Engineer: A tryptophan flanked by leucines and charged side chains marks this site on a Marinobacter tetratricopeptide repeat protein.

The target is: MQTNPELAKSFAREGQLALEQGRKNAAVEAWQKAVELDPGNAVVVNNLALVMKDQHRFAEAAKLLEAGISGSPDVAELHYNLAVIAELYLLELDKALTHYNRYRALTEEDNKLVTGWIADLERRLQ

The starting minibinder, 76 residues long, is: MLRPVLERLIKYLESNPFDKEEAYLTIEAILGRFFYVNGYSEEESEANLERILDPVSEAETKEEAIAVLEKLLAEE

Predicted structure:
């Protein structure tokens, strides 16, 4: 199968349309194809991960976010969503702290909520 | 769906020495994070805090606090 940037974009658009129509399974299928063709598309990675999270597919979402971060390490939202999933759903607190810190480092504005979340995790080491 | 956050709270209590004031603040903070990231309204957040944090706050021991959370988890 040839990699085709236009085909990846087409699947990304198909996934977005499906989601807007409330067709979550169709969105996941389309976005999985988009990620297979273009694993560095952080927007698609993030969108797919959030739908997987909503479907309680937490380990799959985290694995996808990790792969997306490998290709786009400076996209703050990927780190935020991975940290949330790691802390609240996978109970992997060291990973959560790592990615909350990366999120804070990548954002221009001081996020007092995330700063507080980091301090809490560092104190408890939970 | 509160199952994940209840499990997170139990993990906290199992992993740390118990201090009633510290537990109250930590549990409140974890619940706040969960409600925030899941888009709970102020009213939903208040109702769930009352249901979870109030009975846990009455616990005098780690075992009592965990038992409260396990009962709530069984109801999920």
């Amino acid at each position: 199968m040839q990699t085709n940037p236009e085909l990846a974009k087409s699947f990304a658009r198909e996934g977005q349309l499906a989601l807007e129509q409330g067709r979550k399974n169709a969105a996941v299928e389309a976005w999985q194809k988009a990620v297979e063709l273009d694993p560095g598309n952080a927007v698609v990675v993030n969108n797919l991960a959030l739908v997987m999270k909503d479907q309680h597919r937490f380990a799959e979402a985290a694995k996808l976010l990790e792969a997306g971060i490998s290709g786009s390490p400076d996209v703050a939202e990927l780190h935020y969503n991975l940290a949330v999933i790691a802390e609240l759903y996978l109970l992997e607190l060291d990973k959560a702290l790592t990615h909350y810190n990366r999120y804070r480092a990548l954002t221009e504005e001081d996020n007092k909520l995330v700063t507080g979340w980091i301090a809490d995790l560092e104190r408890r080491l939970q | 769906m509160l199952r994940p956050v209840l499990e997170r709270l139990i993990k906290y209590l199992e992993s740390n020495p118990f201090d009633k004031e510290e537990a109250y603040l930590t549990i409140e903070a974890i619940l706040g994070r969960f409600f925030y990231v899941n888009g709970y309204s102020e009213e939903e957040s208040e109702a769930n805090l009352e249901r979870i944090l109030d009975p846990v706050s009455e616990a005098e021991t780690k075992e009592e606090a965990i038992a409260v959370l396990e009962k709530l988890l069984a109801e999920e």

How do they meet?

Analyst: Every structure and outcome here is computed, and none is measured. The binder's first helix lies against target Tyr89, Leu91 and Leu93, while its second reaches that tryptophan, Trp117, and Arg124. Residues I number up to 38 are the binder's, and those from 53 upward are the target's.

Engineer: What does leucine in place of Arg33, in the second helix, do?

Analyst: It ranks about level with the start, which remains the reference, our best design so far. Leucine gives up arginine's salt bridges to target Glu87 and Asp120, but still touches Trp117 and adds Leu88. Hydrophobic contact may offset the lost charge pairing.

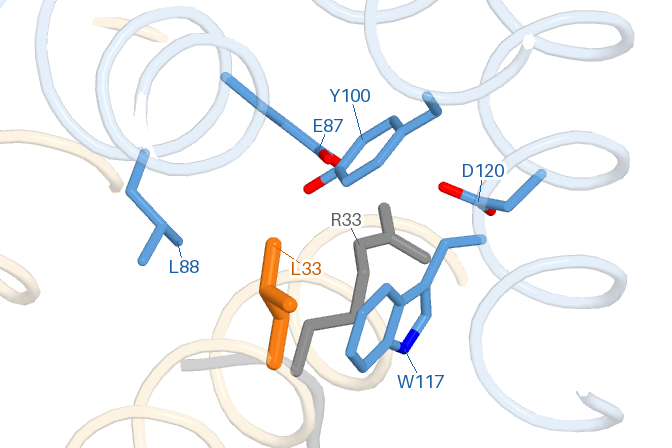
Leucine in place of Arg33 near target Glu87, Trp117 and Asp120, with the old side chain gray, the new one orange and target residues blue. Each close-up shows one of several predicted models, with close polar atoms joined by dashes; only those that persist from model to model count as bonds in the text.

Engineer: And threonine in place of Arg8, in the first helix?

Analyst: This variant outperforms the start by a wide margin in silico and becomes the reference. Arginine forms a salt bridge with target Glu87, whereas threonine hydrogen-bonds to the Leu88 backbone and nestles against Leu88 and Leu91. Binder Pro4 also gains His56 and Phe58, so the shorter side chain may let the helix seat better.

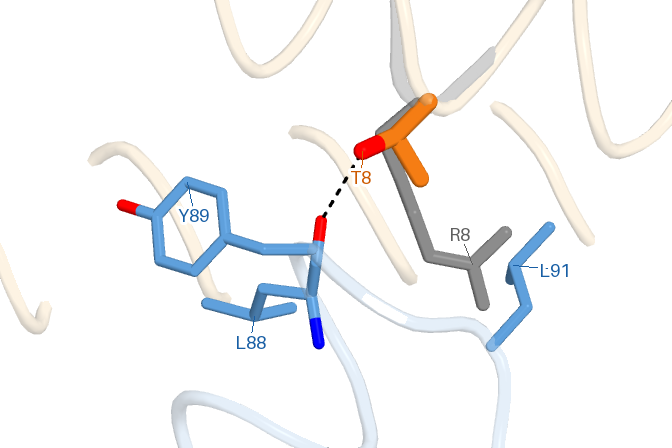
Threonine in place of Arg8 near target Leu88, Tyr89 and Leu91, with the old binder laid onto the new pose.

Engineer: What about tyrosine in place of Phe34?

Analyst: The modelled interaction is essentially unchanged, so phenylalanine stays. Either ring reaches from the second helix to target Tyr89, and the added hydroxyl finds no hydrogen bond on the target.

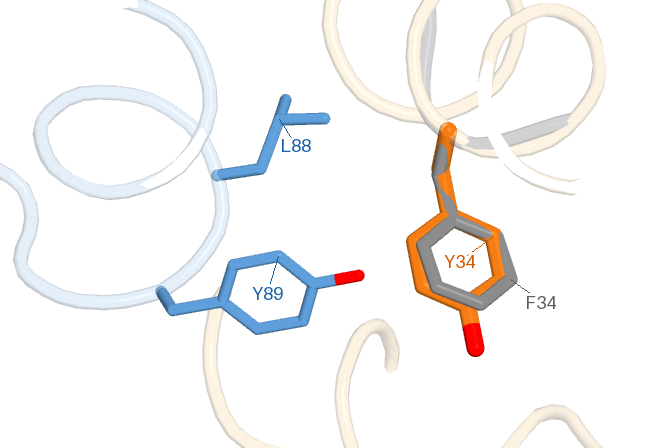
Tyrosine in place of Phe34 beside target Leu88 and Tyr89.

Engineer: Arginine in place of Glu22, with glutamine in place of Asn38?

Analyst: The pair ranks lower and is dropped. Glu22 has no consistent partner in this reference, and arginine only grazes the similarly charged target Arg123 and Arg124. At the helix's other end, glutamine loses asparagine's hydrogen bond to Tyr89. Either mutation could be responsible.

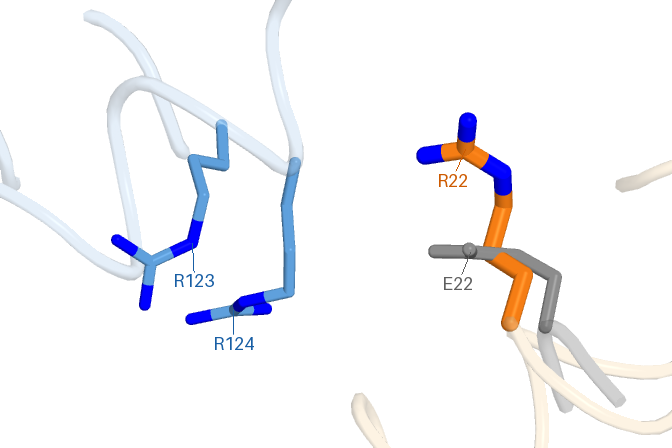
Arginine in place of Glu22 near target Arg123 and Arg124.

Engineer: How does glycine in place of Ala29 fare?

Analyst: It is predicted to stabilize the complex and joins the reference. Both residues scarcely reach target Asp120, but binder Leu25 now meets Arg123, and Thr26 meets Arg124. Glycine usually costs helix stability, though removing the methyl group here may allow a closer approach.

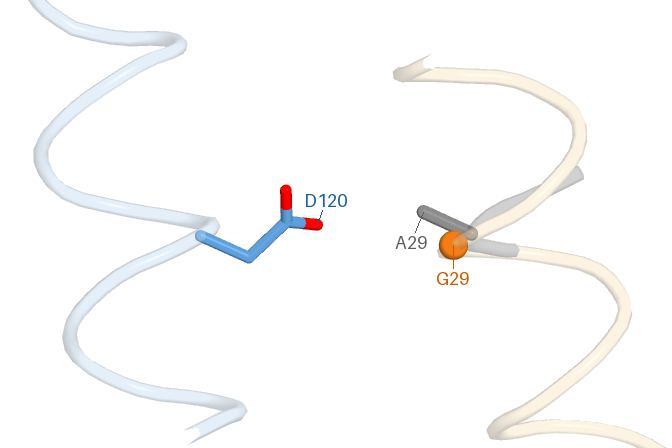
Glycine in place of Ala29 opposite target Asp120.

Engineer: Serine in place of Pro4, together with aspartate in place of Leu25?

Analyst: The modelled interaction gets weaker, so neither is kept. Serine retains target Phe58 and Tyr89 but loses His56. Aspartate gives up leucine's contact with Arg123, and a salt bridge from binder Glu22 to that arginine also disappears. The two effects cannot be separated.

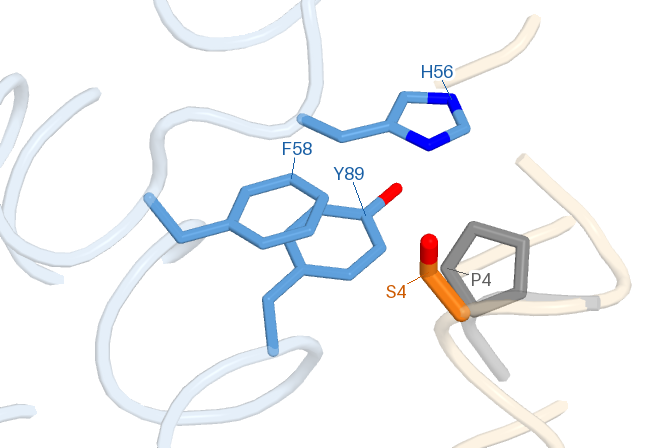
Serine in place of Pro4 near target His56, Phe58 and Tyr89.

Engineer: Suppose we have alanine in place of Pro4 and glutamate in place of Arg33.

Analyst: The ranking hardly moves, and the reference stands. Alanine also loses target His56. Glutamate forfeits the salt bridges and sits near the negative Glu87, yet keeps Leu88 and Trp117 and hydrogen-bonds to Tyr100, which may compensate.

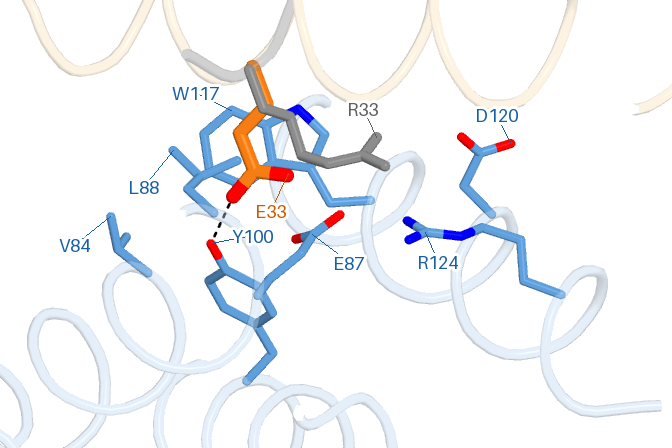
Glutamate in place of Arg33 among target Glu87, Leu88, Tyr100 and Trp117.

Engineer: What happens with serine in place of Thr26?

Analyst: It underperforms in silico and is set aside. Threonine rests against target Arg124, while serine only brushes Arg123 and Arg124. In this setting, threonine's methyl group probably supplies useful contact.

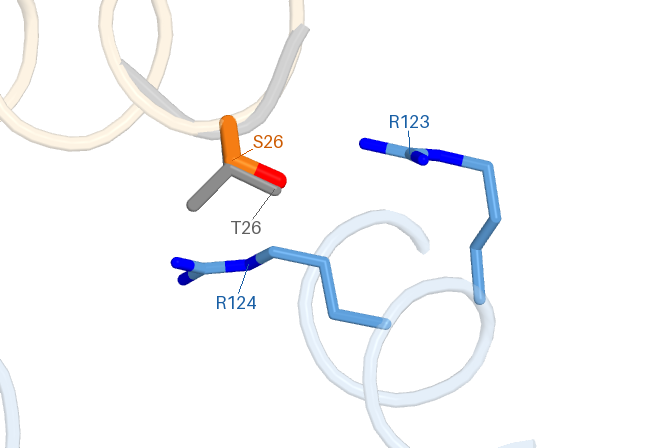
Serine in place of Thr26 beside target Arg123 and Arg124.

Engineer: And tryptophan in place of Pro4?

Analyst: That ranks far lower, so proline stays. Tryptophan touches the same target His56, Phe58 and Tyr89, but binder Asn38 loses its hydrogen bond to Tyr89, and Arg33 loses Leu88. The bulky ring may lever the binder out of position.

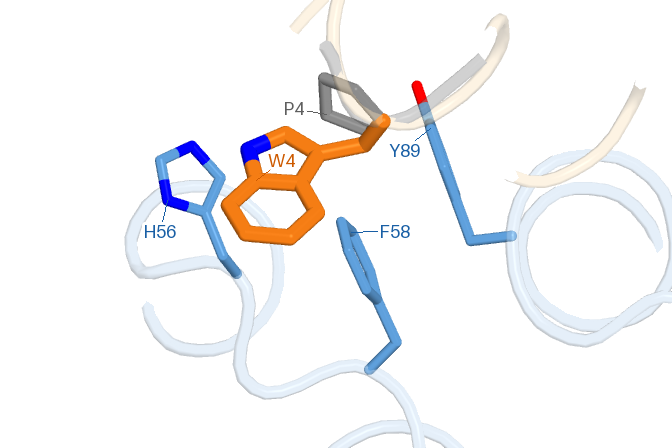
Tryptophan in place of Pro4 near target His56, Phe58 and Tyr89.

Engineer: Tryptophan in place of Ile30, plus glutamate in place of Arg33?

Analyst: Together they are predicted to destabilize the complex severely and are discarded. In the reference, Ile30 touches target Arg124, and Arg33 pairs with Glu87 and Asp120. The variant cannot be placed reliably, so its contacts are unknown. Since glutamate is tolerated alongside Ala4, I suspect crowding by tryptophan, but nothing isolates it.

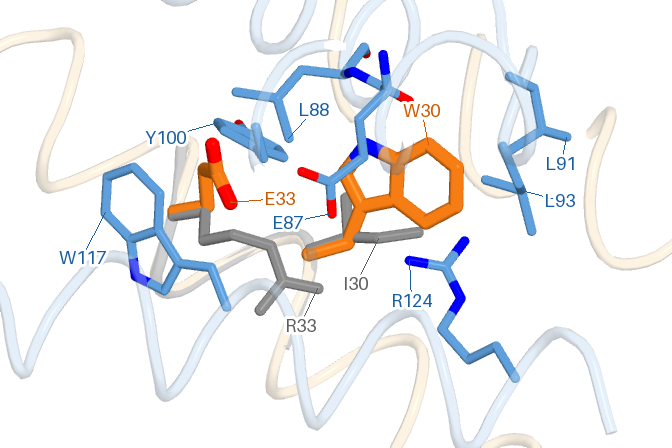
Tryptophan in place of Ile30 and glutamate in place of Arg33, laid onto the earlier pose near target Glu87, Trp117 and Arg124.

Engineer: What about tyrosine in place of Arg33 alone?

Analyst: It underperforms badly in silico, and arginine stays. Arginine lies against target Leu88 and Trp117 while making its salt bridges, but the tyrosine variant has no trustworthy docking arrangement to compare. A rigid ring perhaps fits poorly where more flexible chains are accepted.

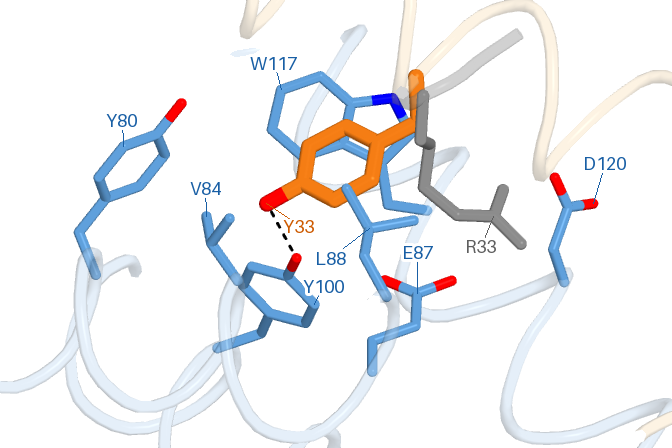
Tyrosine in place of Arg33 with target Glu87, Leu88, Trp117 and Asp120.

Engineer: How does tryptophan in place of Phe34 compare?

Analyst: It ranks lower and is not carried forward. It keeps phenylalanine's contact with target Tyr89, hydrogen-bonds to it and adds Leu88. However, binder Asn38 loses its own bond to Tyr89, Arg33 loses Leu88, and Met1 loses His56. Those losses may outweigh the local gain.

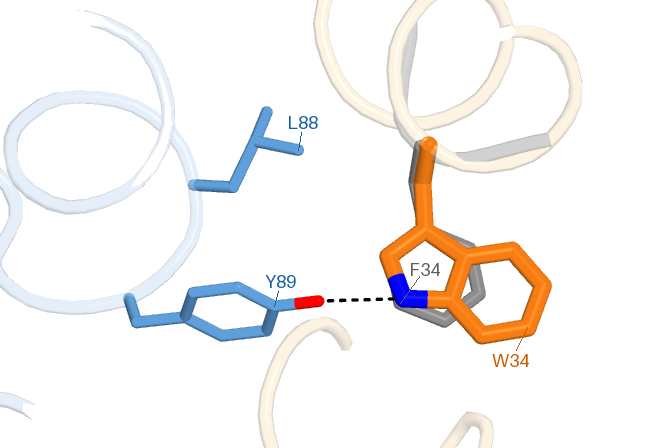
Tryptophan in place of Phe34 beside target Leu88 and Tyr89.

Engineer: Serine in place of Thr26, combined with alanine in place of Ile30?

Analyst: The modelled interaction gets stronger, and both enter the reference. Alanine largely withdraws from target Arg124, while serine keeps threonine's contact there and hydrogen-bonds to Arg123. Binder Tyr12 gains Leu93 and Arg124, although Phe34 and Asn38 let go of Tyr89. Serine alone ranks lower, so alanine makes the difference in its presence, perhaps by freeing space. Alanine alone is untested.

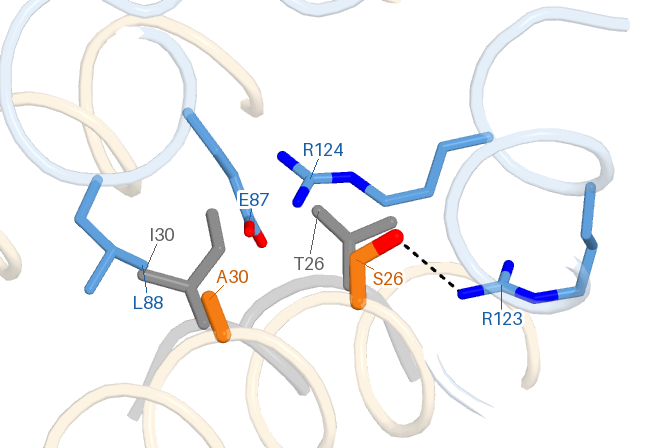
Alanine in place of Ile30 and serine in place of Thr26 near target Glu87, Leu88, Arg123 and Arg124.

Engineer: And tyrosine in place of Ser26?

Analyst: It is predicted to destabilize the complex, so serine remains. Tyrosine still touches target Arg124 but hydrogen-bonds to Glu87 instead of Arg123. Binder Glu22 switches its salt bridge from Arg123 to Arg124, and Lys11 loses Leu91, suggesting that the ring shifts the fit.

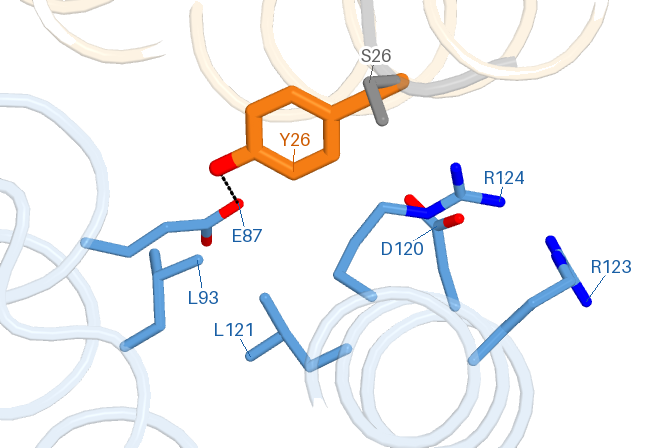
Tyrosine in place of Ser26 among target Glu87, Arg123 and Arg124.

Engineer: What does lysine in place of Glu22 do?

Analyst: This variant underperforms in silico, leaving the reference unchanged. Lysine touches target Arg124, but the salt bridge to Arg123 goes, as does binder Leu25's contact there. A positive charge probably suits these arginines poorly.

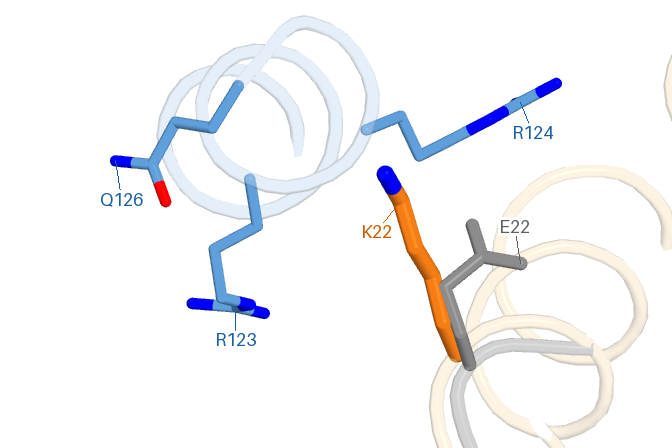
Lysine in place of Glu22 near target Arg123, Arg124 and Gln126.

Engineer: Isoleucine in place of Val5?

Analyst: It ranks about the same, so valine stays. This first-helix position trades target Tyr89 for Leu88. The second helix gains contacts while binder Thr8 loses Tyr89, with no evident net benefit.

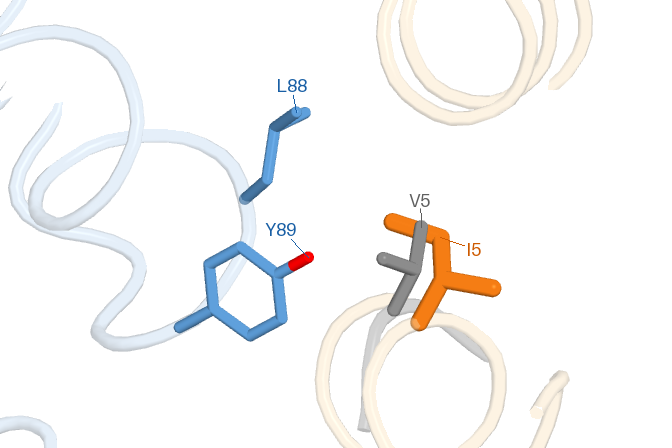
Isoleucine in place of Val5 beside target Leu88 and Tyr89.

Engineer: Which design comes out best overall?

Analyst: The one carrying Thr8, Ser26, Gly29 and Ala30, which ranks far above the start and has a confidently predicted interface.

Its sequence is: MLRPVLETLIKYLESNPFDKEEAYLSIEGALGRFFYVNGYSEEESEANLERILDPVSEAETKEEAIAVLEKLLAEE

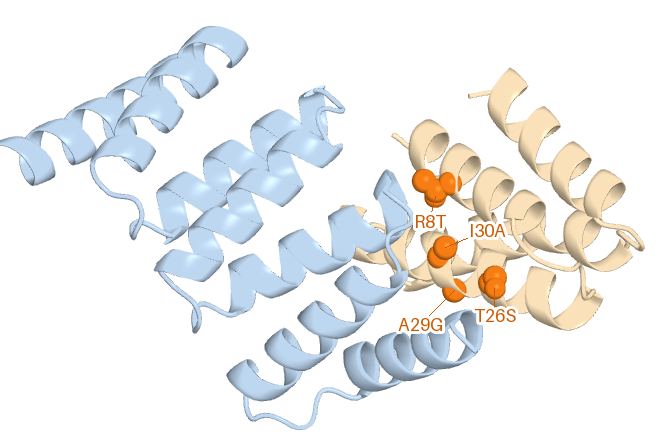
The final complex, with the target pale blue, the binder pale orange and side chains that differ from the start as orange spheres.

Engineer: So what does this target want from a binder?

Analyst: On the first helix, the predictions favor compact residues: Pro4 against target His56, Phe58 and Tyr89, and above all Thr8, bonded to the Leu88 backbone. Binder Lys11 and Tyr12 cover the neighboring leucine surface.

On the second, they favor small residues together at 26, 29 and 30, with acidic Glu22 and hydrophobic Leu25 facing target Arg123. Binder Arg33 and Tyr36 cover Trp117, and Val37 meets Val84. Arg33 also pairs with Glu87 and Asp120, though its charge appears dispensable.

They disfavor a positive charge at 22 and added aromatic bulk at 4, 26, 33 and probably 30. At 34, phenylalanine or tyrosine is preferred to tryptophan.